The target was the acetoin utilization protein AcuB from Pseudomonadota. Its binding site comprised a helix, the loop that follows it and a nearby stretch around a short strand. The binder was an antibody Fv, with residues numbered sequentially along each chain.

Target sequence: MMTVETIMSKSLVIVDVYDSLRKVKRIFDSSGFHHLLVVESGRLFGVISDRDLLKALSPTVGTVSETASDETTLNKRAHLIMTRNPVTLGPGARIYDAIEIFNSHDISCIPVVDDEHKPVGIISWRDILKSL

Starting design: VH: QVQLVQSGAEVKKPGASVKVSCKAFGYNFKGYSIHWVRQAPGQGLEWVGWINPYSGKTNYAQKFQGRVTMTRDTSISTAYMELSRLRSDDTAVYYCARNQLQHFSLDIWGQGTMVTVSS VL: DIQMTQSPSSVSASVGDRVTIACRASESVDNDLNWYQQRPGKAPQLLIYAASNLESGVPSRFSGSGSGTDFTLTINSLQPEDFATYYCQQTANYPFTFGGGTKLEIK

Structure prediction before any mutation:
């Protein structure tokens, strides 16, 4: 029997609730990941997608036209733009549980958390399809 | 068996260019930026820049802007650094390293490529 | 550019000694500070990330502390394999500068 733990991505990208959008942007700029997890004291509080970041930033951020207002936006904290209270699974959950969540919710990823609500993985449709 | 394997040593004359390769094994190459760091003989470490293998986006230290070009070929999981208009003070070991994103720490390093620039 | 100053530039010590190495940043880098070990003829290896977190596989005799501008790497009960050069690096702002290094030599 296959559990979520066996197919999930264990390569997690994590920031703290108080990290700046500047740091979030640097991570997305320098990586091929599309989601990151937001924690406080190791416990999961939210998810930020690269799309969430784009909505929060003006078109001039990261260009020669960057303004003082752009600087203020980049200094905002991660928790201000994150998706709060994401749907999660435990590592022992069945793959079918993940499929049911994807089918019943309009979401692109499910964080996997331990008994202390600390992230241990993330699962996407791509992970499920690769396991077939 | 996560590792980075670099091309062999190069000897160049002033004014030439050099292109160093860095092949990745055992991890998602597209997921993590590749940084380049150099070390002149008997000297410390100097950050050159990074490339995002997914998008091709780069960030270079200002000192190297205009002389360095970082590229990649995702089909063979390989990053490249080309340094042009070489001068004697470019003599160094050039390292590639994988970035651990949230802290920008360099957790996996290549073995280094010695580039010697002499007339 | 954020300048990173390491001290001392070299230190002589014996096996079993406790050694401390300092790293000072020219402006606050919060906890975005990494430590690397470089043995002679080898590539650097990550020891500590985010000022105080031990990288997987690094012996517990290594520890890091500090935040803001002042950071310390401590090696308790020095072992023969610890004779190397140690570098700090800040990653708070581009370019990601290194300290000048501290060479740890056997006495």
């Amino acid at each position: 029997m296959m559990t979520v733990e066996t197919i999930m991505s264990k390569s997690l990208v994590i920031v703290d609730v108080y990290d700046s959008l500047r740091k979030v942007k640097r991570i997305f700029d320098s990586s091929g990941f599309h989601h990151l997890l937001v924690v406080e004291s190791g416990r999961l509080f939210g998810v930020i997608s690269d799309r969430d970041l784009l909505k929060a930033l003006s078109p001039t951020v990261g260009t020669v036209s960057e303004t003082a207002s752009d600087e203020t936006t980049l200094n905002k904290r991660a928790h201000l733009i994150m998706t709060r209270n994401p749907v999660t699974l435990g590592p022992g959950a069945r793959i079918y549980d993940a499929i049911e969540i994807f089918n019943s919710h309009d979401i692109s990823c499910i964080p996997v958390v331990d008994d202390e609500h600390k992230p241990v993985g993330i699962i996407s449709w791509r992970d499920i399809l690769k396991s077939l | 068996q996560v590792q980075l394997v670099q091309s062999g040593a190069e000897v160049k004359k002033p004014g030439a260019s050099v292109k160093v390769s860095c092949k990745a094994f055992g991890y998602n190459f597209k997921g993590y930026s590749i940084h380049w760091v150099r070390q002149a003989p008997g000297q410390g470490l100097e950050w050159v820049g990074w490339i995002n293998p997914y998008s091709g986006k780069t960030n270079y230290a200002q000192k190297f802007q205009g002389r360095v070009t970082m590229t990649r070929d995702t089909s063979i999981s390989t990053a490249y650094m080309e340094l042009s208009r070489l001068r004697s003070d470019d003599t160094a070991v050039y390292y590639c390293a994988r970035n651990q994103l949230q802290h920008f720490s360099l957790d996996i390093w290549g073995q280094g490529t010695m580039v010697t620039v002499s007339s | 550019d954020i300048q990173m100053t390491q001290s001392p530039s070299s230190v002589s010590a014996s096996v079993g000694d406790r050694v401390t190495i300092a790293c000072r940043a020219s402006e606050s880098v919060d906890n975005d500070l990494n430590w690397y070990q470089q043995r002679p003829g080898k590539a650097p290896q990550l020891l500590i990330y985010a000022a105080s977190n031990l990288e997987s596989g690094v012996p517990s005799r290594f520890s890091g502390s500090g935040s803001g501008t002042d950071f310390t790497l401590t090696i308790n009960s020095l072992q023969p394999e610890d004779f190397a050069t140690y570098y700090c690096q800040q990653t708070a702002n581009y370019p990601f500068t290194f300290g000048g290094g501290t060479k740890l030599e056997i006495k």

All structures and effects on binding came from computation rather than experiment.

In the starting design, VH Lys30, Gly31 and Ser33 formed main-chain hydrogen bonds with target Gly32 and Ser30, while CDR-H2 lay along target Asp29 to His34. CDR-H3 covered target Arg26, Ile27, Ser31 and Phe33, and VL met target Lys23 and Arg26. Each mutant was made from, and compared with, the best design up to that point, called the working design.

VL Y94R lowered predicted affinity. This CDR-L3 tyrosine had rested against target Arg26, and the mutant could not be placed reliably. An arginine would replace a ring suited to that side chain with a second positive charge, a plausible source of repulsion.

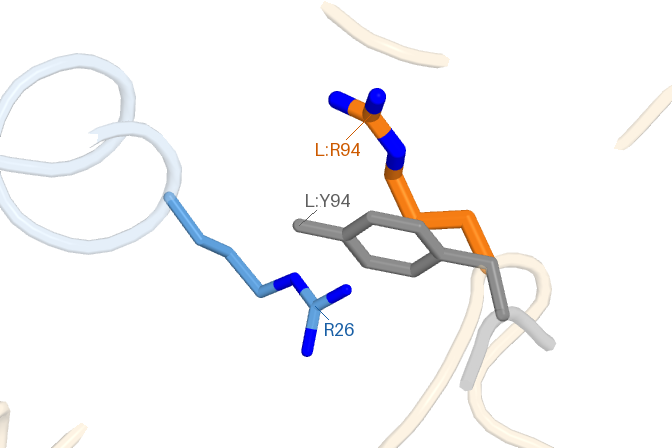
VL Y94R is shown beside target Arg26, with the old side chain in gray, the new one in orange and the target in blue. These views use one predicted model apiece and draw its polar contacts as dashes; the text follows the consensus of the predictions, so the two can differ.

With VH N52Y and L101Y, predicted affinity fell sharply. Asn52 in CDR-H2 had hydrogen-bonded to the backbone of target Asp29 and Ser31, and Leu101 in CDR-H3 had touched target Ser31 and Phe33. No dependable binding geometry emerged. Either tyrosine may have been too bulky, and the one at position 52 also removed the bonding amide.

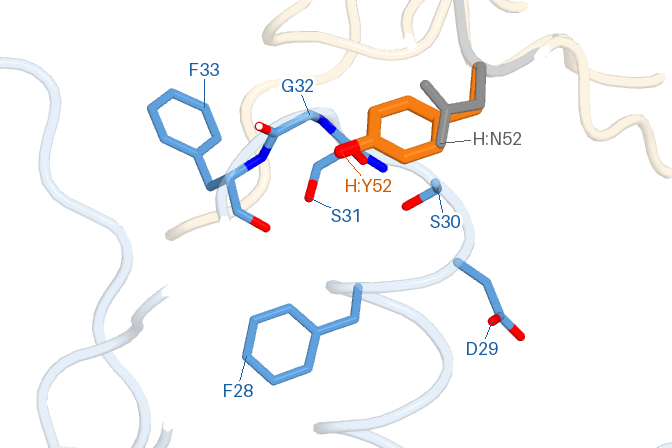
VH N52Y is overlaid on the working design's pose, next to target Phe28 through Phe33.

Combining VH N99H with VL T91Y also caused a large fall in predicted affinity. The original residues, in CDR-H3 and CDR-L3, had only grazed target Ser30 and Arg26, respectively. The mutant's placement was uncertain, but a light contact need not mean spare room, and either ring may have crowded the interface.

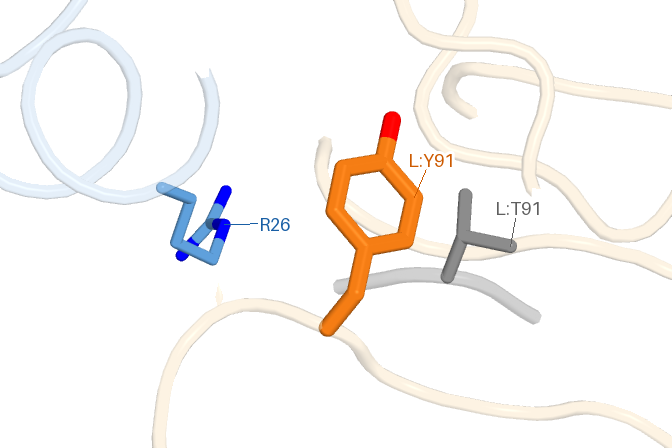
VL T91Y is shown with target Arg26.

The mutant carrying VH S33G and F104W fell far below the working design in predicted affinity. Ser33 in CDR-H1 had sat against target Ser30 and bonded to its backbone, while Phe104 in CDR-H3 had covered target Arg26 and Ile27. Glycine could loosen the first loop and tryptophan could overfill the space beside the target helix, although no reliable structure supported either idea.

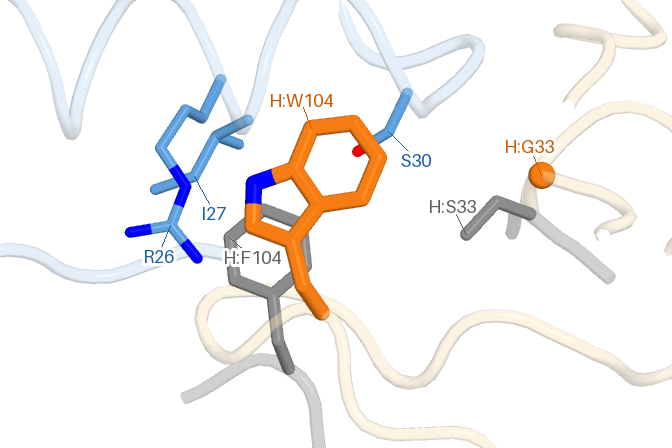
VH F104W and S33G are shown with target Arg26, Ile27 and Ser30.

For VH Y32H with VL D32S, predicted affinity fell. VH Tyr32 had hydrogen-bonded to target Ser11 and leaned on target Phe33, and VL Asp32 in CDR-L1 had formed a salt bridge with target Lys23. The new contacts could not be assigned. Histidine offers less ring surface and serine has no charge, so either change could have contributed.

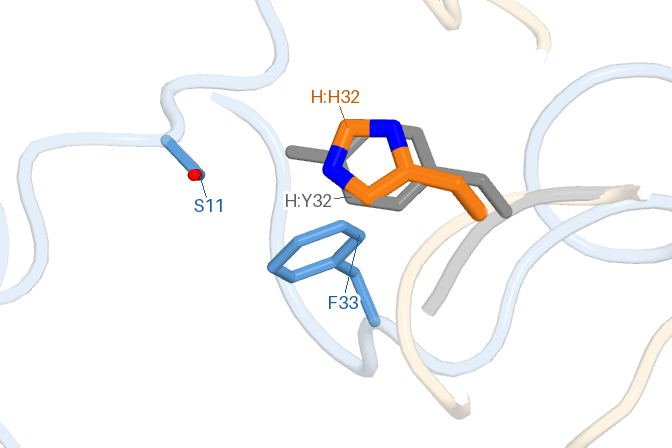
VH Y32H is shown near target Ser11 and Phe33.

VH Q102E raised predicted affinity. Like the glutamine, this CDR-H3 glutamate hydrogen-bonded through its backbone to target Lys23, but it also lay against target Val13 and Ile14 and bonded to the backbone of Ile14. A carboxylate is a good acceptor for a main-chain NH, and these additions apparently outweighed the loss of the salt bridge between VL Asp32 and target Lys23. This mutant replaced the start as the working design.

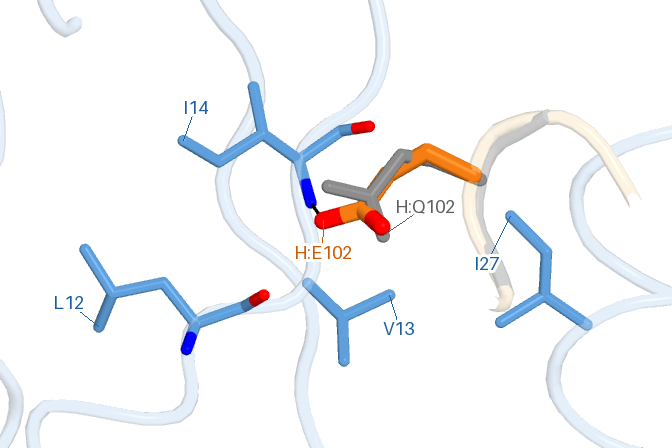
VH Q102E is shown with target Leu12, Val13, Ile14 and Ile27.

When VH G31L and S33A were made together, predicted affinity rose, and both were carried forward. Leu31 kept the main-chain bond to target Gly32 and added side-chain contact with target Gly32 and Phe33. Ala33 met target Ser30 just as serine had. Hydrophobic cover over target Phe33 was the likelier source of the gain, though the two CDR-H1 changes were not separated.

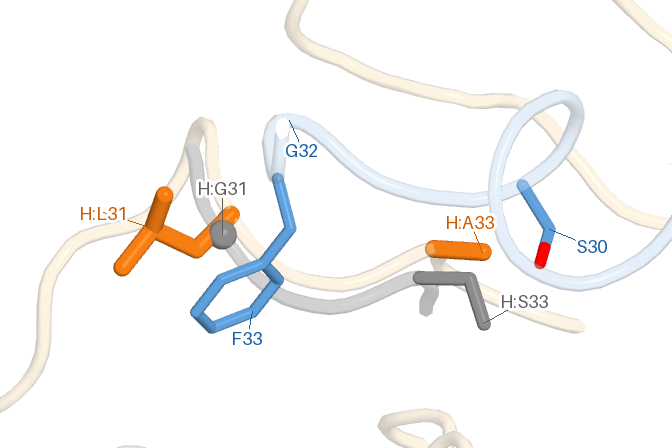
VH G31L and S33A are shown against target Ser30, Gly32 and Phe33.

VH A33Y with F104A brought a steep fall in predicted affinity. Ala33 had been backbone to backbone with target Ser30, where a tyrosine would probably struggle to fit. Alanine at VH 104 removed the ring that had covered target Arg26 and Ile27. The complex could not be modelled with confidence, leaving both explanations open.

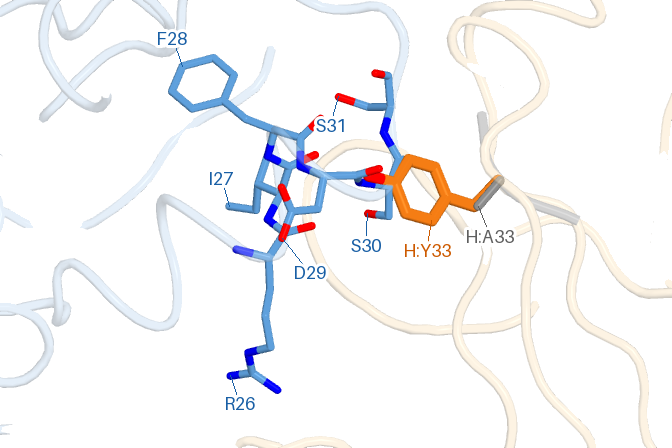
VH A33Y is superimposed on the working design's pose, alongside target Arg26 through Ser31.

After VH A33S and H103G, predicted affinity rose, and this mutant became the working design. The restored Ser33 made the same contacts with target Ser30 as alanine. His103 in CDR-H3 had only brushed target Lys23, and glycine made no lasting contact, while VH Glu102 lost its hold on target Val13 and Ile14. The contacts did not explain the gain; glycine may have let the loop adopt a less strained shape.

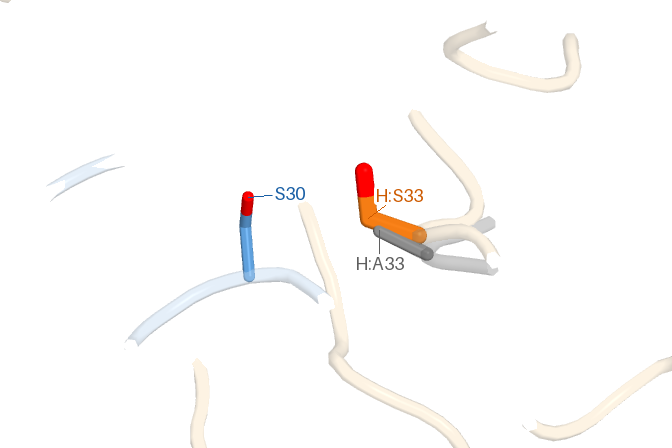
VH A33S is shown beside target Ser30.

Pairing VH S33A with VL T91D made predicted affinity fall markedly. VH Ala33 preserved the contacts with target Ser30. VL Thr91 by then had a backbone hydrogen bond to target Arg26, and aspartate made no stable contact despite its complementary charge. Elsewhere, VH Tyr32 traded target Phe33 for a bond to Ser11, and VH Leu101 left target Ser31 and picked up Ser11 and Leu12. Since alanine had been tolerated before, the aspartate was the more likely cause.

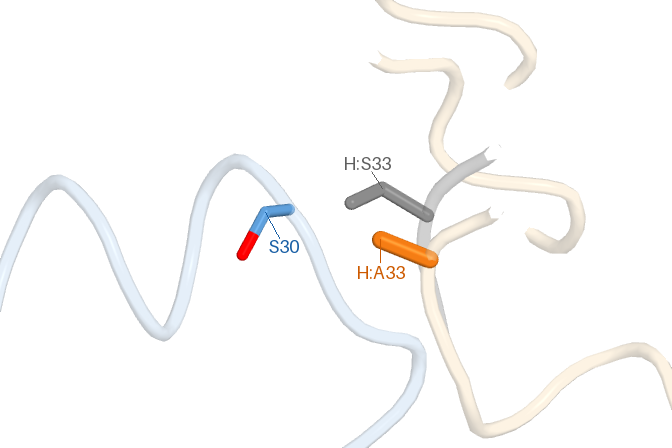
VH S33A is shown beside target Ser30.

VH L31I and F104M together lowered predicted affinity greatly. Ile31 retained the main-chain bond to target Gly32 and the contact with Phe33, but no longer nestled against Gly32. Met104 only skimmed target Arg26 and Ser30, on which the phenylalanine had rested in the working design. New salt bridges from VL Asp32 to target Lys23 and Arg26 did not compensate, suggesting that close fit mattered more here than added charge pairs.

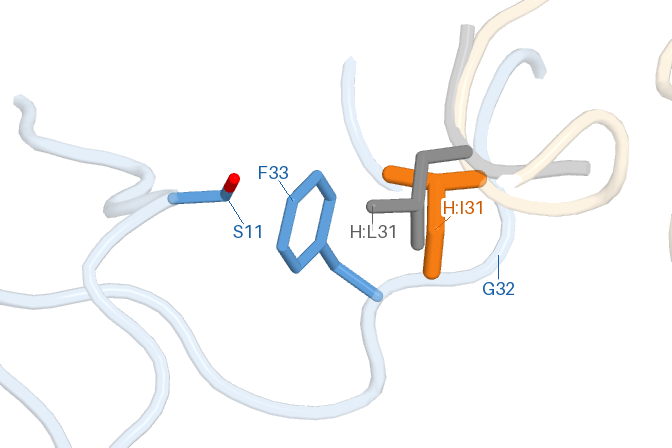
VH L31I is shown with target Ser11, Gly32 and Phe33.

In the mutant with VH S33T and K57L, predicted affinity fell a long way. Lys57 in CDR-H2 had formed a salt bridge with target Asp29, although it also lay near target Lys25. Leucine would remove that attraction along with any repulsion, and threonine would add a branch where VH Ser33 had pressed against target Ser30. Without a trustworthy pose, the two effects could not be weighed.

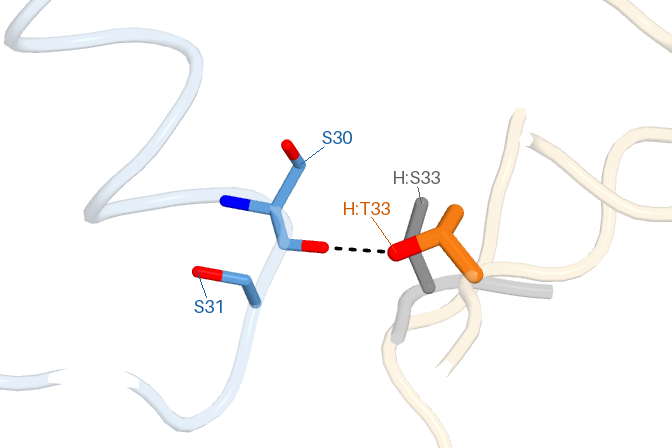
VH S33T is shown near target Ser30 and Ser31.

The single change VH N52D produced a large fall in predicted affinity. Asparagine had bonded to the backbone of target Asp29 and Ser31 and fitted against Ser30 and Ser31, whereas the mutant had no well-defined placement. Aspartate is nearly the same size, but it cannot donate hydrogen bonds to backbone carbonyls and would bring negative charge close to target Asp29. The loss therefore probably reflected chemistry more than shape.

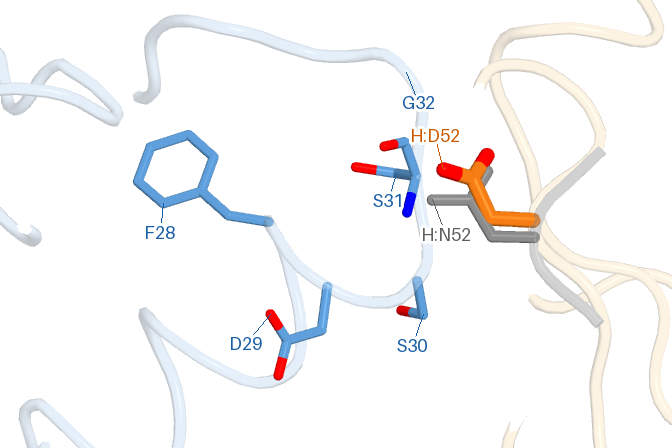
VH N52D is shown with target Phe28 through Gly32.

With VH L31K and N99L, predicted affinity fell steeply. Lys31 kept the main-chain bond to target Gly32, but its packing was reduced to target Phe33. Leu99 just reached target Ser30, where asparagine had made no persistent contact. VH Trp50 and Asn52 lost their packing against target Ser30, and Asn52 also against Ser31, suggesting that CDR-H2 had been unseated. A new bond from VH Ser33 to the target Ser30 backbone and a salt bridge from VL Asp32 to target Arg26 did not make up the difference.

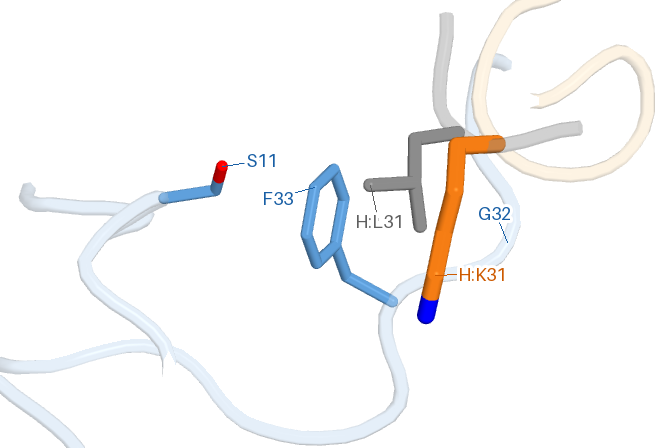
VH L31K is shown with target Ser11, Gly32 and Phe33.

VH K57H plus L101W cut predicted affinity severely. Histidine, being shorter and mostly neutral, was unlikely to sustain the lysine's salt bridge with target Asp29. Leu101 had fitted among target Val13, Ser31 and Phe33, a space that may be too small for tryptophan. The mutant's own contacts remained unresolved.

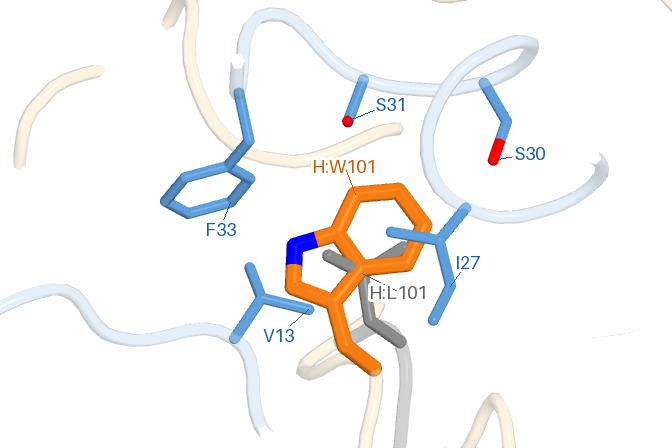
VH L101W is shown among target Val13, Ile27, Ser30, Ser31 and Phe33.

For VH S33H with W50G, predicted affinity fell sharply. Trp50 in CDR-H2 had spread across target Asp29 and Ser30, and glycine would leave that surface uncovered. Histidine would meanwhile add bulk where VH Ser33 had bonded to the backbone of target Ser30. No convincing complex was obtained, and either change could have been responsible.

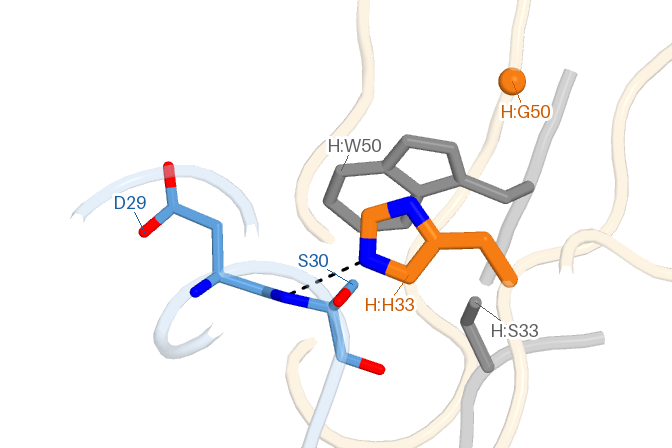
VH S33H and W50G are shown with target Asp29 and Ser30.

The best design overall carried VH G31L, Q102E and H103G, with VH position 33 back at serine and VL unchanged. Its predicted affinity was far above that of the start, and its interface was modelled with moderate confidence.

Final design: VH: QVQLVQSGAEVKKPGASVKVSCKAFGYNFKLYSIHWVRQAPGQGLEWVGWINPYSGKTNYAQKFQGRVTMTRDTSISTAYMELSRLRSDDTAVYYCARNQLEGFSLDIWGQGTMVTVSS VL: DIQMTQSPSSVSASVGDRVTIACRASESVDNDLNWYQQRPGKAPQLLIYAASNLESGVPSRFSGSGSGTDFTLTINSLQPEDFATYYCQQTANYPFTFGGGTKLEIK

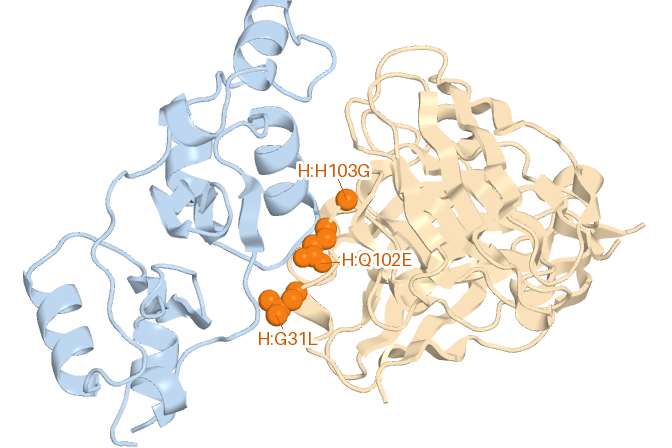
The whole final complex is shown with the target in pale blue, the binder in pale orange and the side chains that differ from the start as orange spheres.

Taken together, the predictions favored a binder that engaged the exposed backbone of target Asp29 to Gly32, using the main chain of VH 31 and 33 and the neutral amide of VH Asn52. They favored a small residue, serine or alanine, at VH 33, leucines at VH 31 and 101 around target Phe33, and aromatic rings at VH Tyr32, Trp50 and Phe104. VH Lys57 supplied a counter-charge for target Asp29, and the backbones of VL Thr91 and Ala92 held target Arg26. Glutamate at VH 102 and glycine at VH 103 belonged to the preferred CDR-H3, although neither kept a steady target contact in the final model.

The predictions disfavored negative charge at VH 52 and positive charge at VL 94, each tested alone. Less certainly, because the changes came in pairs, they disfavored extra bulk at VH 33, 52, 99 and 101, tyrosine or aspartate at VL 91, and replacement of VH Trp50, Lys57 or Phe104. Added salt bridges did not rescue predicted affinity in mutants that had lost close packing around target Ser30.